Side-chain swaps in a nanobody against a Nitrosopumilus thioredoxin family protein

The target was a thioredoxin family protein, or possibly one domain of it, from an unclassified Nitrosopumilus.

Target sequence: MKIQLITSEGCVGCEKIEKMLDEFRIDYELVDVAKNPRILEKFPVFMAPALIKNDEIVFTGVPKREEFLKKLGIDSNLK

The binder was a 124-residue nanobody with this starting sequence: QVQLVESGGSLVQPGGSLRLSCAASGRTISTLTVGWFRQAPGKEREFVAAIGSSGGSTNYADSAKGRFTLSRDNTKNTVYLQMNSLKPDDTAVYYCAALDFYEDGGRYRVREYWGQGTQVTVSS

The two are predicted to dock like this:
Amino acid sequence: MKIQLITSEGCVGCEKIEKMLDEFRIDYELVDVAKNPRILEKFPVFMAPALIKNDEIVFTGVPKREEFLKKLGIDSNLK
Amino acid sequence: QVQLVESGGSLVQPGGSLRLSCAASGRTISTLTVGWFRQAPGKEREFVAAIGSSGGSTNYADSAKGRFTLSRDNTKNTVYLQMNSLKPDDTAVYYCAALDFYEDGGRYRVREYWGQGTQVTVSS
């Protein structure tokens, strides 16, 4: 599972996503748009944060915890 | 410098379809990341859909998924938004926006451009 988090300077929402990824021990790459704006050529997002899973945009902004888990396949509604 | 001109906005009945066009000039559309936004009266502008430049993917707002489809025609330098199963809640001014990537002093930078908008009205 390949996870990339698109970030920008001073992005409070990005910190929230980083904390949730760390909580669930998900490995991820931070892609700072200031240092690598070319990421936006491939993944069409206009604001940070944005989460890319296996080269697909799964959400932008800060989803609620339930949606975060569902989009990453963690909250599969397990039963 | 990039200029974007939207067209195709019209009055349609609920359940109808429309295709919006975003024609670019000053830059080849295939090198741009292009998005559609909309703003209804008294509401904030909201994201609808976007398509990446060469080799990129698409991104749809939940309200657009399953009903709206993006496409690009490089020969006409245009991005299209095909809107099906239109509802009164889709009534808004639709804006095209683009991210143009350029090199300045050995660094990649991005500039954002906006069109003037096209009105879509869904009413019986």
């Amino acid at each position: 599972m390949k996870i990339q988090l698109i970030t920008s300077e001073g992005c409070v929402g990005c910190e929230k996503i980083e904390k949730m990824l760390d909580e669930f021990r998900i490995d991820y790459e931070l892609v700072d748009v200031a240092k690598n704006p070319r990421i936006l050529e491939k993944f069409p997002v206009f604001m940070a944060p944005a989460l890319i899973k296996n080269d697909e945009i799964v959400f932008t902004g800060v989803p609620k915890r339930e949606e975060f888990l569902k989009k990453l396949g963690i909250d599969s509604n397990l039963k | 410098q990039v200029q974007l001109v939207e067209s195709g906005g019209s009055l349609v009945q609920p359940g109808g379809s429309l295709r919006l066009s975003c024609a670019a000039s000053g830059r080849t559309i295939s090198t741009l990341t292009v998005g559609w936004f909309r703003q209804a009266p008294g509401k904030e502008r909201e994201f609808v859909a976007a398509i990446g430049s060469s080799g990129g993917s698409t991104n749809y707002a939940d309200s657009a998924k399953g009903r709206f489809t993006l496409s690009r025609d490089n020969t006409k330098n245009t991005v299209y938004l095909q809107m099906n199963s239109l509802k009164p809640d889709d009534t808004a001014v639709y804006y095209c926006a683009a991210l143009d990537f350029y090199e300045d002093g050995g660094r990649y930078r991005v500039r954002e451009y906006w069109g003037q908008g096209t009105q879509v009205t869904v009413s019986s």

The site centred on target residues Pro37 to Phe46, a helical stretch running into a largely nonpolar loop, with Ile57 on a nearby strand. Numbering is sequential along each chain and follows no antibody scheme. All structures and binding outcomes here came from computation, and none was measured.

In the starting model, binder Thr33, Phe37, Ala50, Ala97 and Leu99 surrounded target Phe46. The binder's CDR2 loop formed hydrogen bonds with the target's backbone, while Phe101 and Tyr108 of CDR3 lay against the target's helix. Each trial made swaps in the template, meaning the best design so far, and was compared with it.

Trial 1. Following G35R+I51Q, the target was predicted to be bound worse than by the template. Binder Gly35 had only grazed target Phe46, and binder Ile51 target Pro44. The variant could not be placed reliably, so its contacts were unknown. Arginine may have been too bulky for a glycine's space, though neither swap was tested alone.

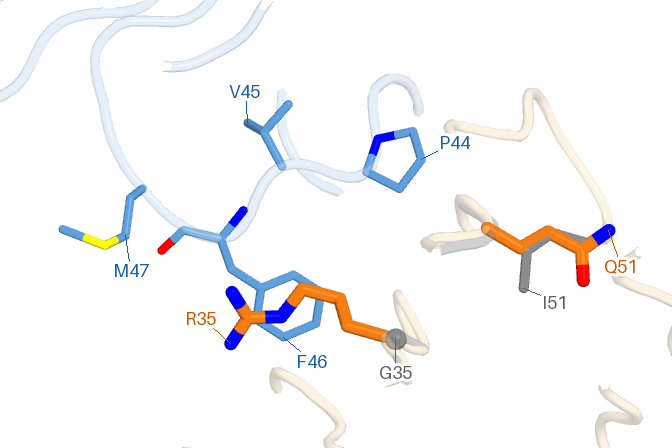
G35R+I51Q laid onto the earlier pose near target Pro44, Val45, Phe46 and Met47, with old side chains gray, new ones orange and target residues blue. Each close-up shows one of several predicted models, with close polar atoms joined by dashes; the discussion ignores those that don't recur across predictions.

Trial 2. The G35H+T58I variant was modelled as engaging the target less strongly than the template did. Binder Thr58 had made only glancing contact with target Pro44 and Ile57, and no dependable pose emerged. Both larger replacements for binder Gly35 had now lost, hinting at little room beside target Phe46, but each had come with another swap.

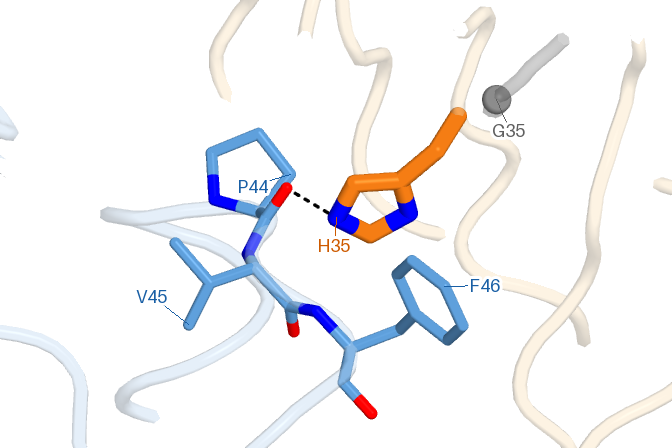
G35H beside target Pro44, Val45 and Phe46.

Trial 3. The N59S+F101E variant was predicted to bind worse. Binder Asn59 had hydrogen-bonded to the backbone of target Pro44 and touched Ile57, while binder Phe101 had covered target Pro37, Leu40 and Glu41. The new pose was uncertain. Glutamate would plausibly give up the ring's nonpolar contact and bring a like charge near target Glu41.

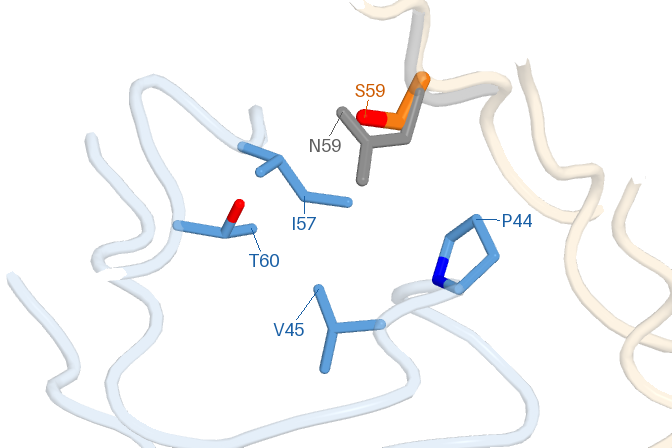
N59S laid onto the earlier pose, with target Pro44, Val45, Ile57 and Thr60.

Trial 4. Against the target, T33V+N59F performed better than the template in the calculation, and replaced it. Binder Val33 lost threonine's hydrogen bond to the backbone of target Leu40 but rested on Glu41, Pro44 and Phe46. Binder Phe59 gave up asparagine's hydrogen bond and spread over the target's Ile57, Phe59 and Thr60. Burying nonpolar surface apparently outweighed the lost bonds, although the credit could not be divided.

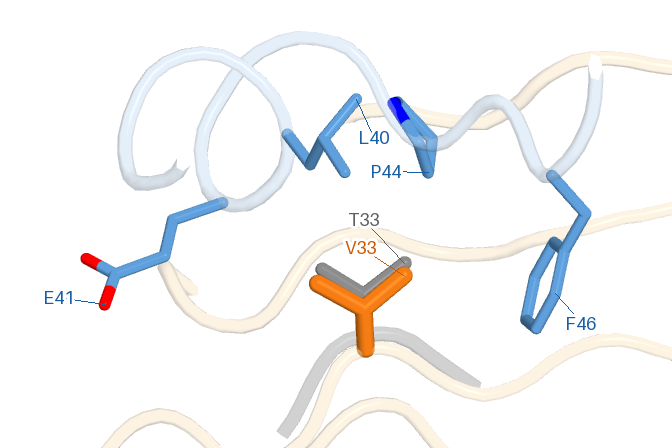
T33V among target Leu40, Glu41, Pro44 and Phe46.

Trial 5. With S57A+F59L in place, the binder was predicted to underperform the template by a wide margin. Binder Ser57 had hydrogen-bonded to the backbone of target Lys42, and binder Phe59 had lain over target Ile57 and Thr60. No trustworthy pose remained. Losing the hydroxyl, the flat ring or both could have been responsible.

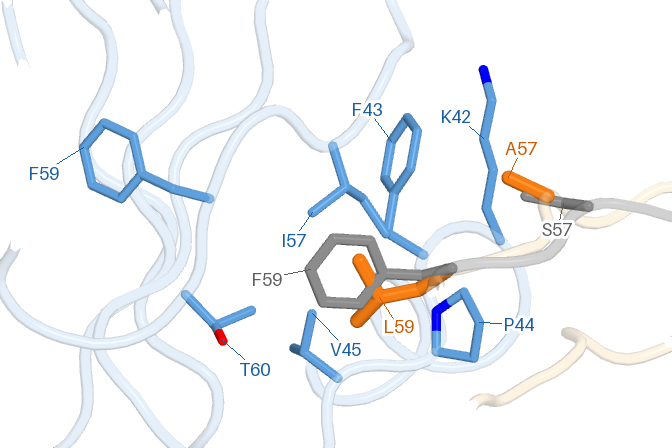
S57A+F59L with target Lys42, Phe43, Pro44, Ile57, Phe59 and Thr60.

Trial 6. The swaps were S53Y+S57Y, and the computed outcome was a steep decline in binding. Binder Ser53 had sat against target Glu41, their backbones hydrogen-bonded, with binder Ser57 beside target Lys42. The variant's placement was unresolved. So close a backbone approach might leave no room for a ring at position 53, but this pair alone could not show that.

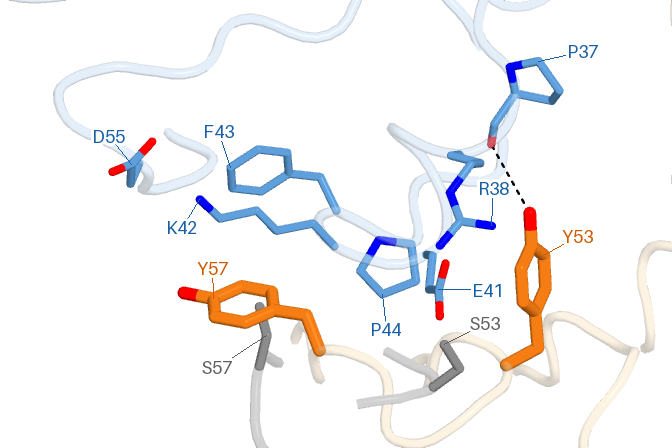
S53Y+S57Y near target Glu41, Lys42, Phe43 and Asp55.

Trial 7. Following V33R+L99N, the target was expected to be bound far worse than by the template. Binder Val33 and Leu99 had both pressed against target Phe46, with the leucine also reaching target Leu40. No reliable complex was obtained. Charged and polar groups are costly to remove from water, which probably made them poor partners for this patch.

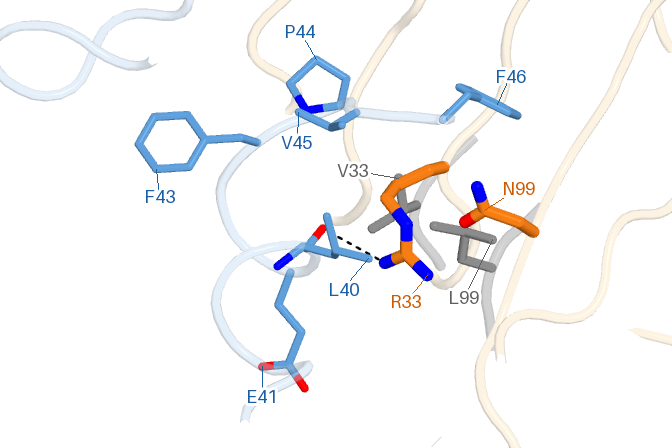
V33R+L99N facing target Leu40, Glu41, Pro44 and Phe46.

Trial 8. The A50G variant engaged the target less strongly than the template did, according to the prediction. Binder Ala50 had nestled against target Pro44 and Phe46, whereas Gly50 merely brushed Pro44. A single methyl group seemed to fill useful space here, though glycine's flexibility may also have mattered.

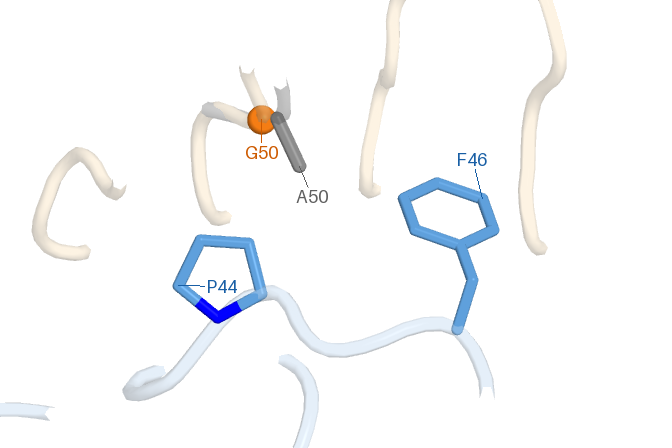
A50G next to target Pro44 and Phe46.

Trial 9. The V33N+Y108W variant was predicted to bind far worse. Binder Val33 had contacted target Glu41, Pro44 and Phe46, and binder Tyr108 had leaned on target Arg38 and hydrogen-bonded to it. With the new pose in doubt, either an amide in nonpolar surroundings or an oversized ring at the helix remained a possible cause.

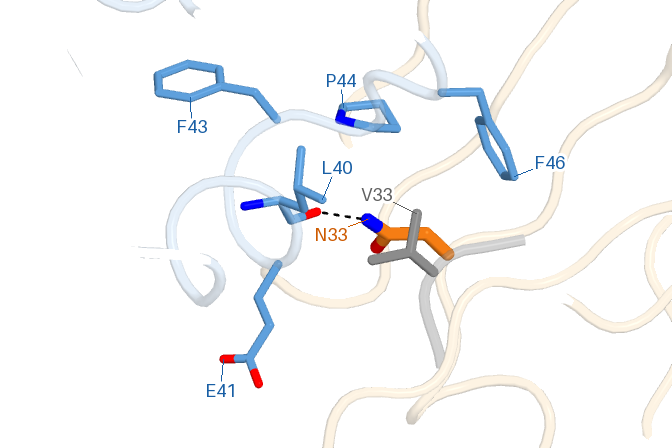
V33N with target Leu40, Glu41, Phe43, Pro44 and Phe46.

Trial 10. Against the target, F101Y+Y108R performed far worse than the template in the model, and its position could not be established. Binder Phe101 had fitted against target Pro37, Leu40 and Glu41, where an added hydroxyl might lack room. Binder Arg108 might also have been repelled by target Arg38, the former partner of Tyr108.

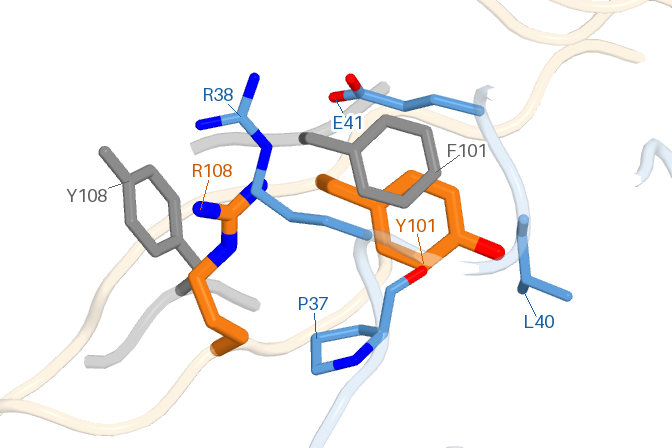
F101Y+Y108R laid onto the earlier pose, with target Pro37, Arg38, Leu40 and Glu41.

Trial 11. With I51G in place, the binder fell far below the template in predicted binding and had no convincing pose. Binder Ile51 had scarcely met target Pro44, so the contacts did not explain the loss. This residue usually points into a nanobody's own core, and removing its side chain may have loosened CDR2.

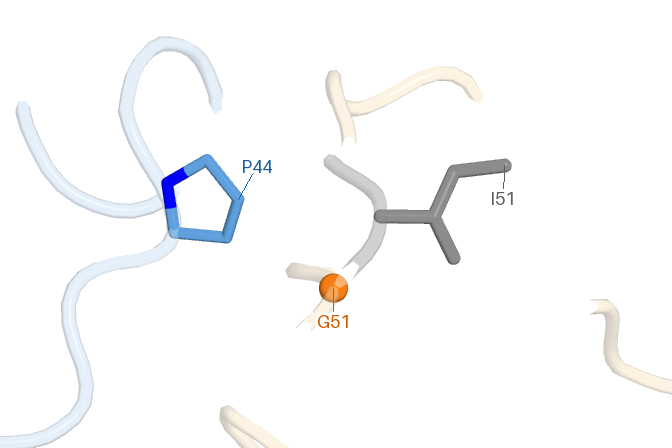
I51G near target Pro44.

Trial 12. The swaps were R109D+V110K, and computed binding was essentially unchanged, so the template stayed. Binder position 109 had no lasting target contact before or after, and position 110 went from skimming target Pro37 to skimming Phe46. Gains and losses elsewhere may have cancelled: binder Val33, for example, traded target Glu41 for Leu40.

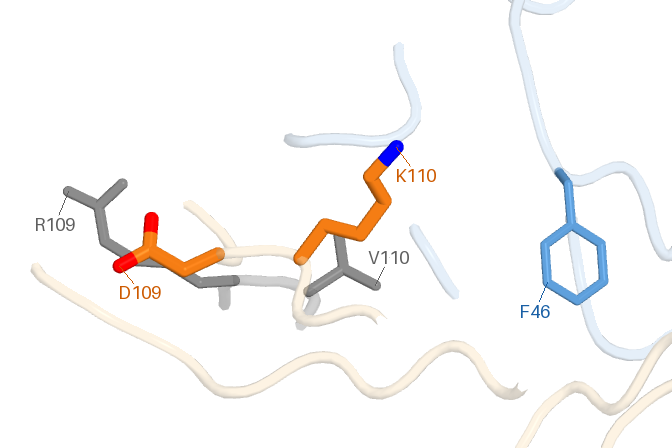
R109D+V110K near target Phe46, with the old binder laid onto the new pose.

Trial 13. Following V33D+F101W, the target was predicted to be bound far worse than by the template. The variant's contacts could not be assigned. Aspartate would put a negative charge where binder Val33 had met target Glu41, Pro44 and Phe46, while tryptophan might overfill binder Phe101's place on the helix.

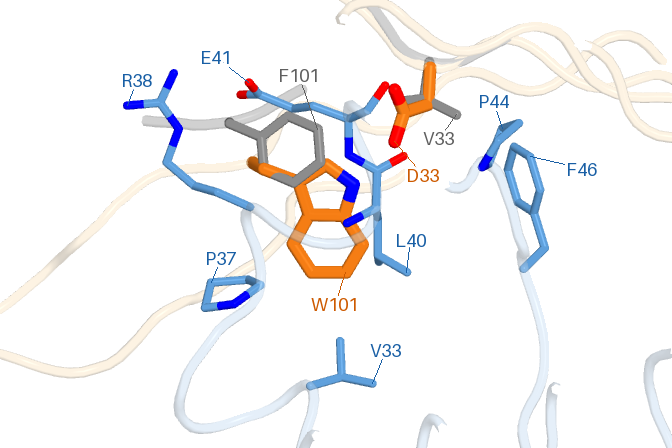
V33D+F101W laid onto the earlier pose, with target Pro37, Leu40, Glu41, Pro44 and Phe46.

Trial 14. The S53D variant was modelled as engaging the target far less strongly than the template did, with no clear pose. Binder Ser53 had been tucked against target Glu41, so aspartate probably brought both crowding and repulsion. A need for a small, neutral residue would also fit the tyrosine result in trial 6.

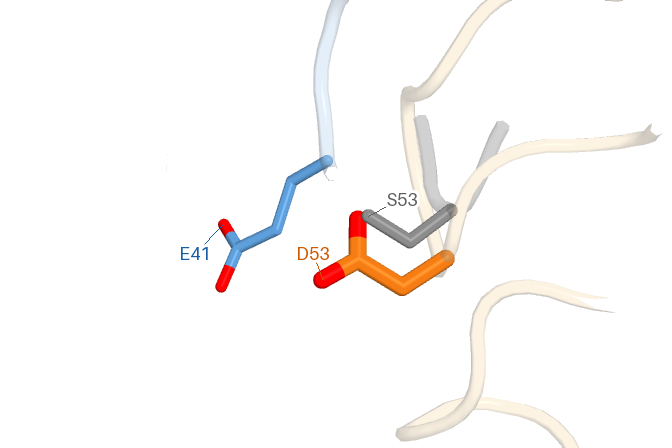
S53D beside target Glu41.

Trial 15. The S57Y variant was predicted to bind better and became the template. Where binder Ser57 had offered a hydrogen bond to the backbone of target Lys42, Tyr57 lay against target Lys42 and Phe43. An aromatic ring suits both lysine's hydrocarbon stem and a neighbouring phenylalanine, which likely explained the gain. It also pointed to S53Y as the damaging swap in trial 6.

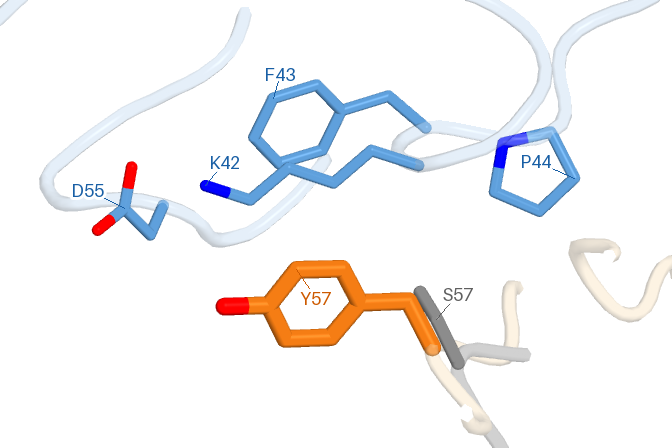
S57Y with target Lys42, Phe43, Pro44 and Asp55.

Trial 16. Against the target, I51L+Y108I performed better than the template in the calculation, and both swaps were kept. Binder Leu51 still only grazed target Pro44. Binder Ile108 retained contact with target Pro37 and Arg38 but lost the tyrosine's hydrogen bonds to Arg38 and Glu41, while binder Phe101 newly reached Arg38. A smaller neighbour may have let that ring settle closer, though neither swap was isolated.

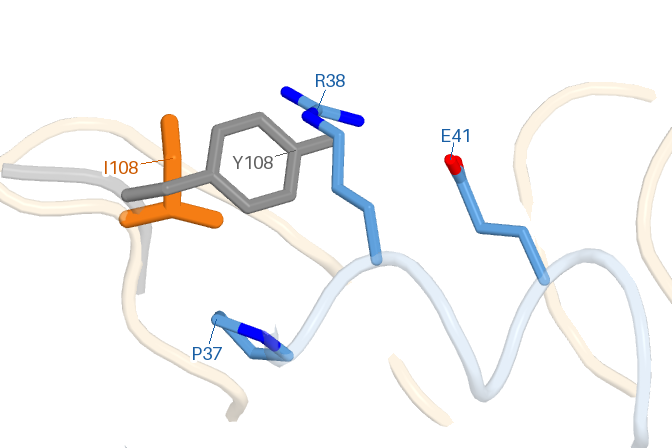
Y108I against target Pro37, Arg38 and Glu41.

Trial 17. With L51I+Y57W in place, the binder was expected to underperform the template severely, and it could not be positioned with confidence. Binder Tyr57 had contacted target Lys42, Phe43 and Asp55, with a backbone hydrogen bond to Lys42. Since earlier templates had tolerated Ile51, tryptophan's bulk was the likelier, though unproven, cause.

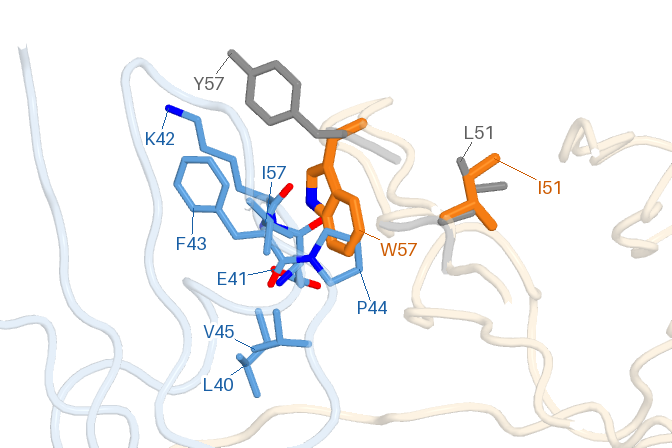
L51I+Y57W laid onto the earlier pose, with target Lys42, Phe43, Pro44 and Ile57.

Trial 18. The swaps were I108L+E112K, and the predicted outcome was a decline in binding. Binder Leu108 still met target Pro37 and Arg38, and binder Lys112 touched target Phe46 more fully than glutamate had. However, binder Phe101 lost target Arg38. Altered branching at position 108 or the charge reversal at 112 could have been the cause.

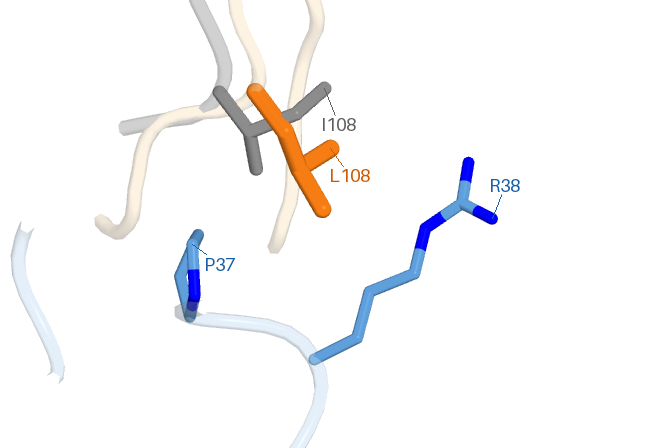
I108L beside target Pro37 and Arg38.

The best design came from trial 16 and carried T33V+I51L+S57Y+N59F+Y108I. It was predicted to bind far better than the starting nanobody, with moderate confidence in its modelled interface.

Final sequence: QVQLVESGGSLVQPGGSLRLSCAASGRTISTLVVGWFRQAPGKEREFVAALGSSGGYTFYADSAKGRFTLSRDNTKNTVYLQMNSLKPDDTAVYYCAALDFYEDGGRIRVREYWGQGTQVTVSS

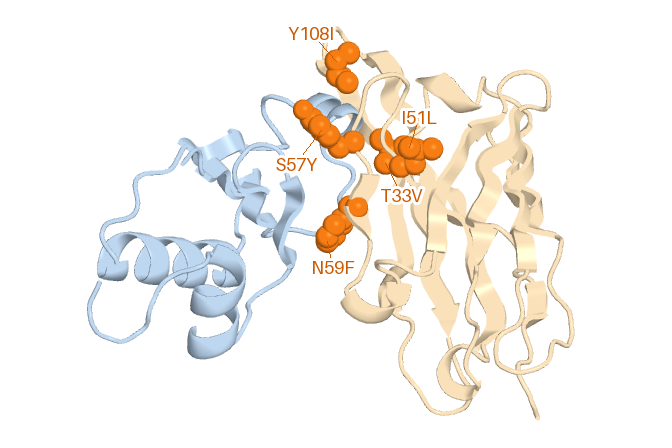
The whole final complex, with the target pale blue, the binder pale orange and side chains that differ from the start as orange spheres.

The predictions favored a binder that met this target with closely fitted nonpolar side chains. Binder Val33, Phe37, Ala97 and Leu99 enclosed target Phe46, while Ala50 supplied a methyl group against target Pro44. Binder Phe101 and the branched Ile108 covered the target's helix around Pro37 and Arg38. Aromatic rings suited CDR2, with binder Tyr57 on target Lys42, Phe43 and Asp55, and binder Phe59 on target Ile57 and Thr60. Small, neutral Ser53 kept the binder's backbone close to target Glu41, and leucine or isoleucine at binder position 51 probably supported the loop.

The clearest things to avoid in the binder were glycine at 50 or 51 and aspartate or tyrosine at 53. On the weaker evidence of paired swaps, the predictions also disfavored charged or amide side chains at 33, bulk at 35, asparagine at 99, tryptophan at 57, serine or leucine at 59, tryptophan, arginine or leucine at 108, and every replacement tried for Phe101.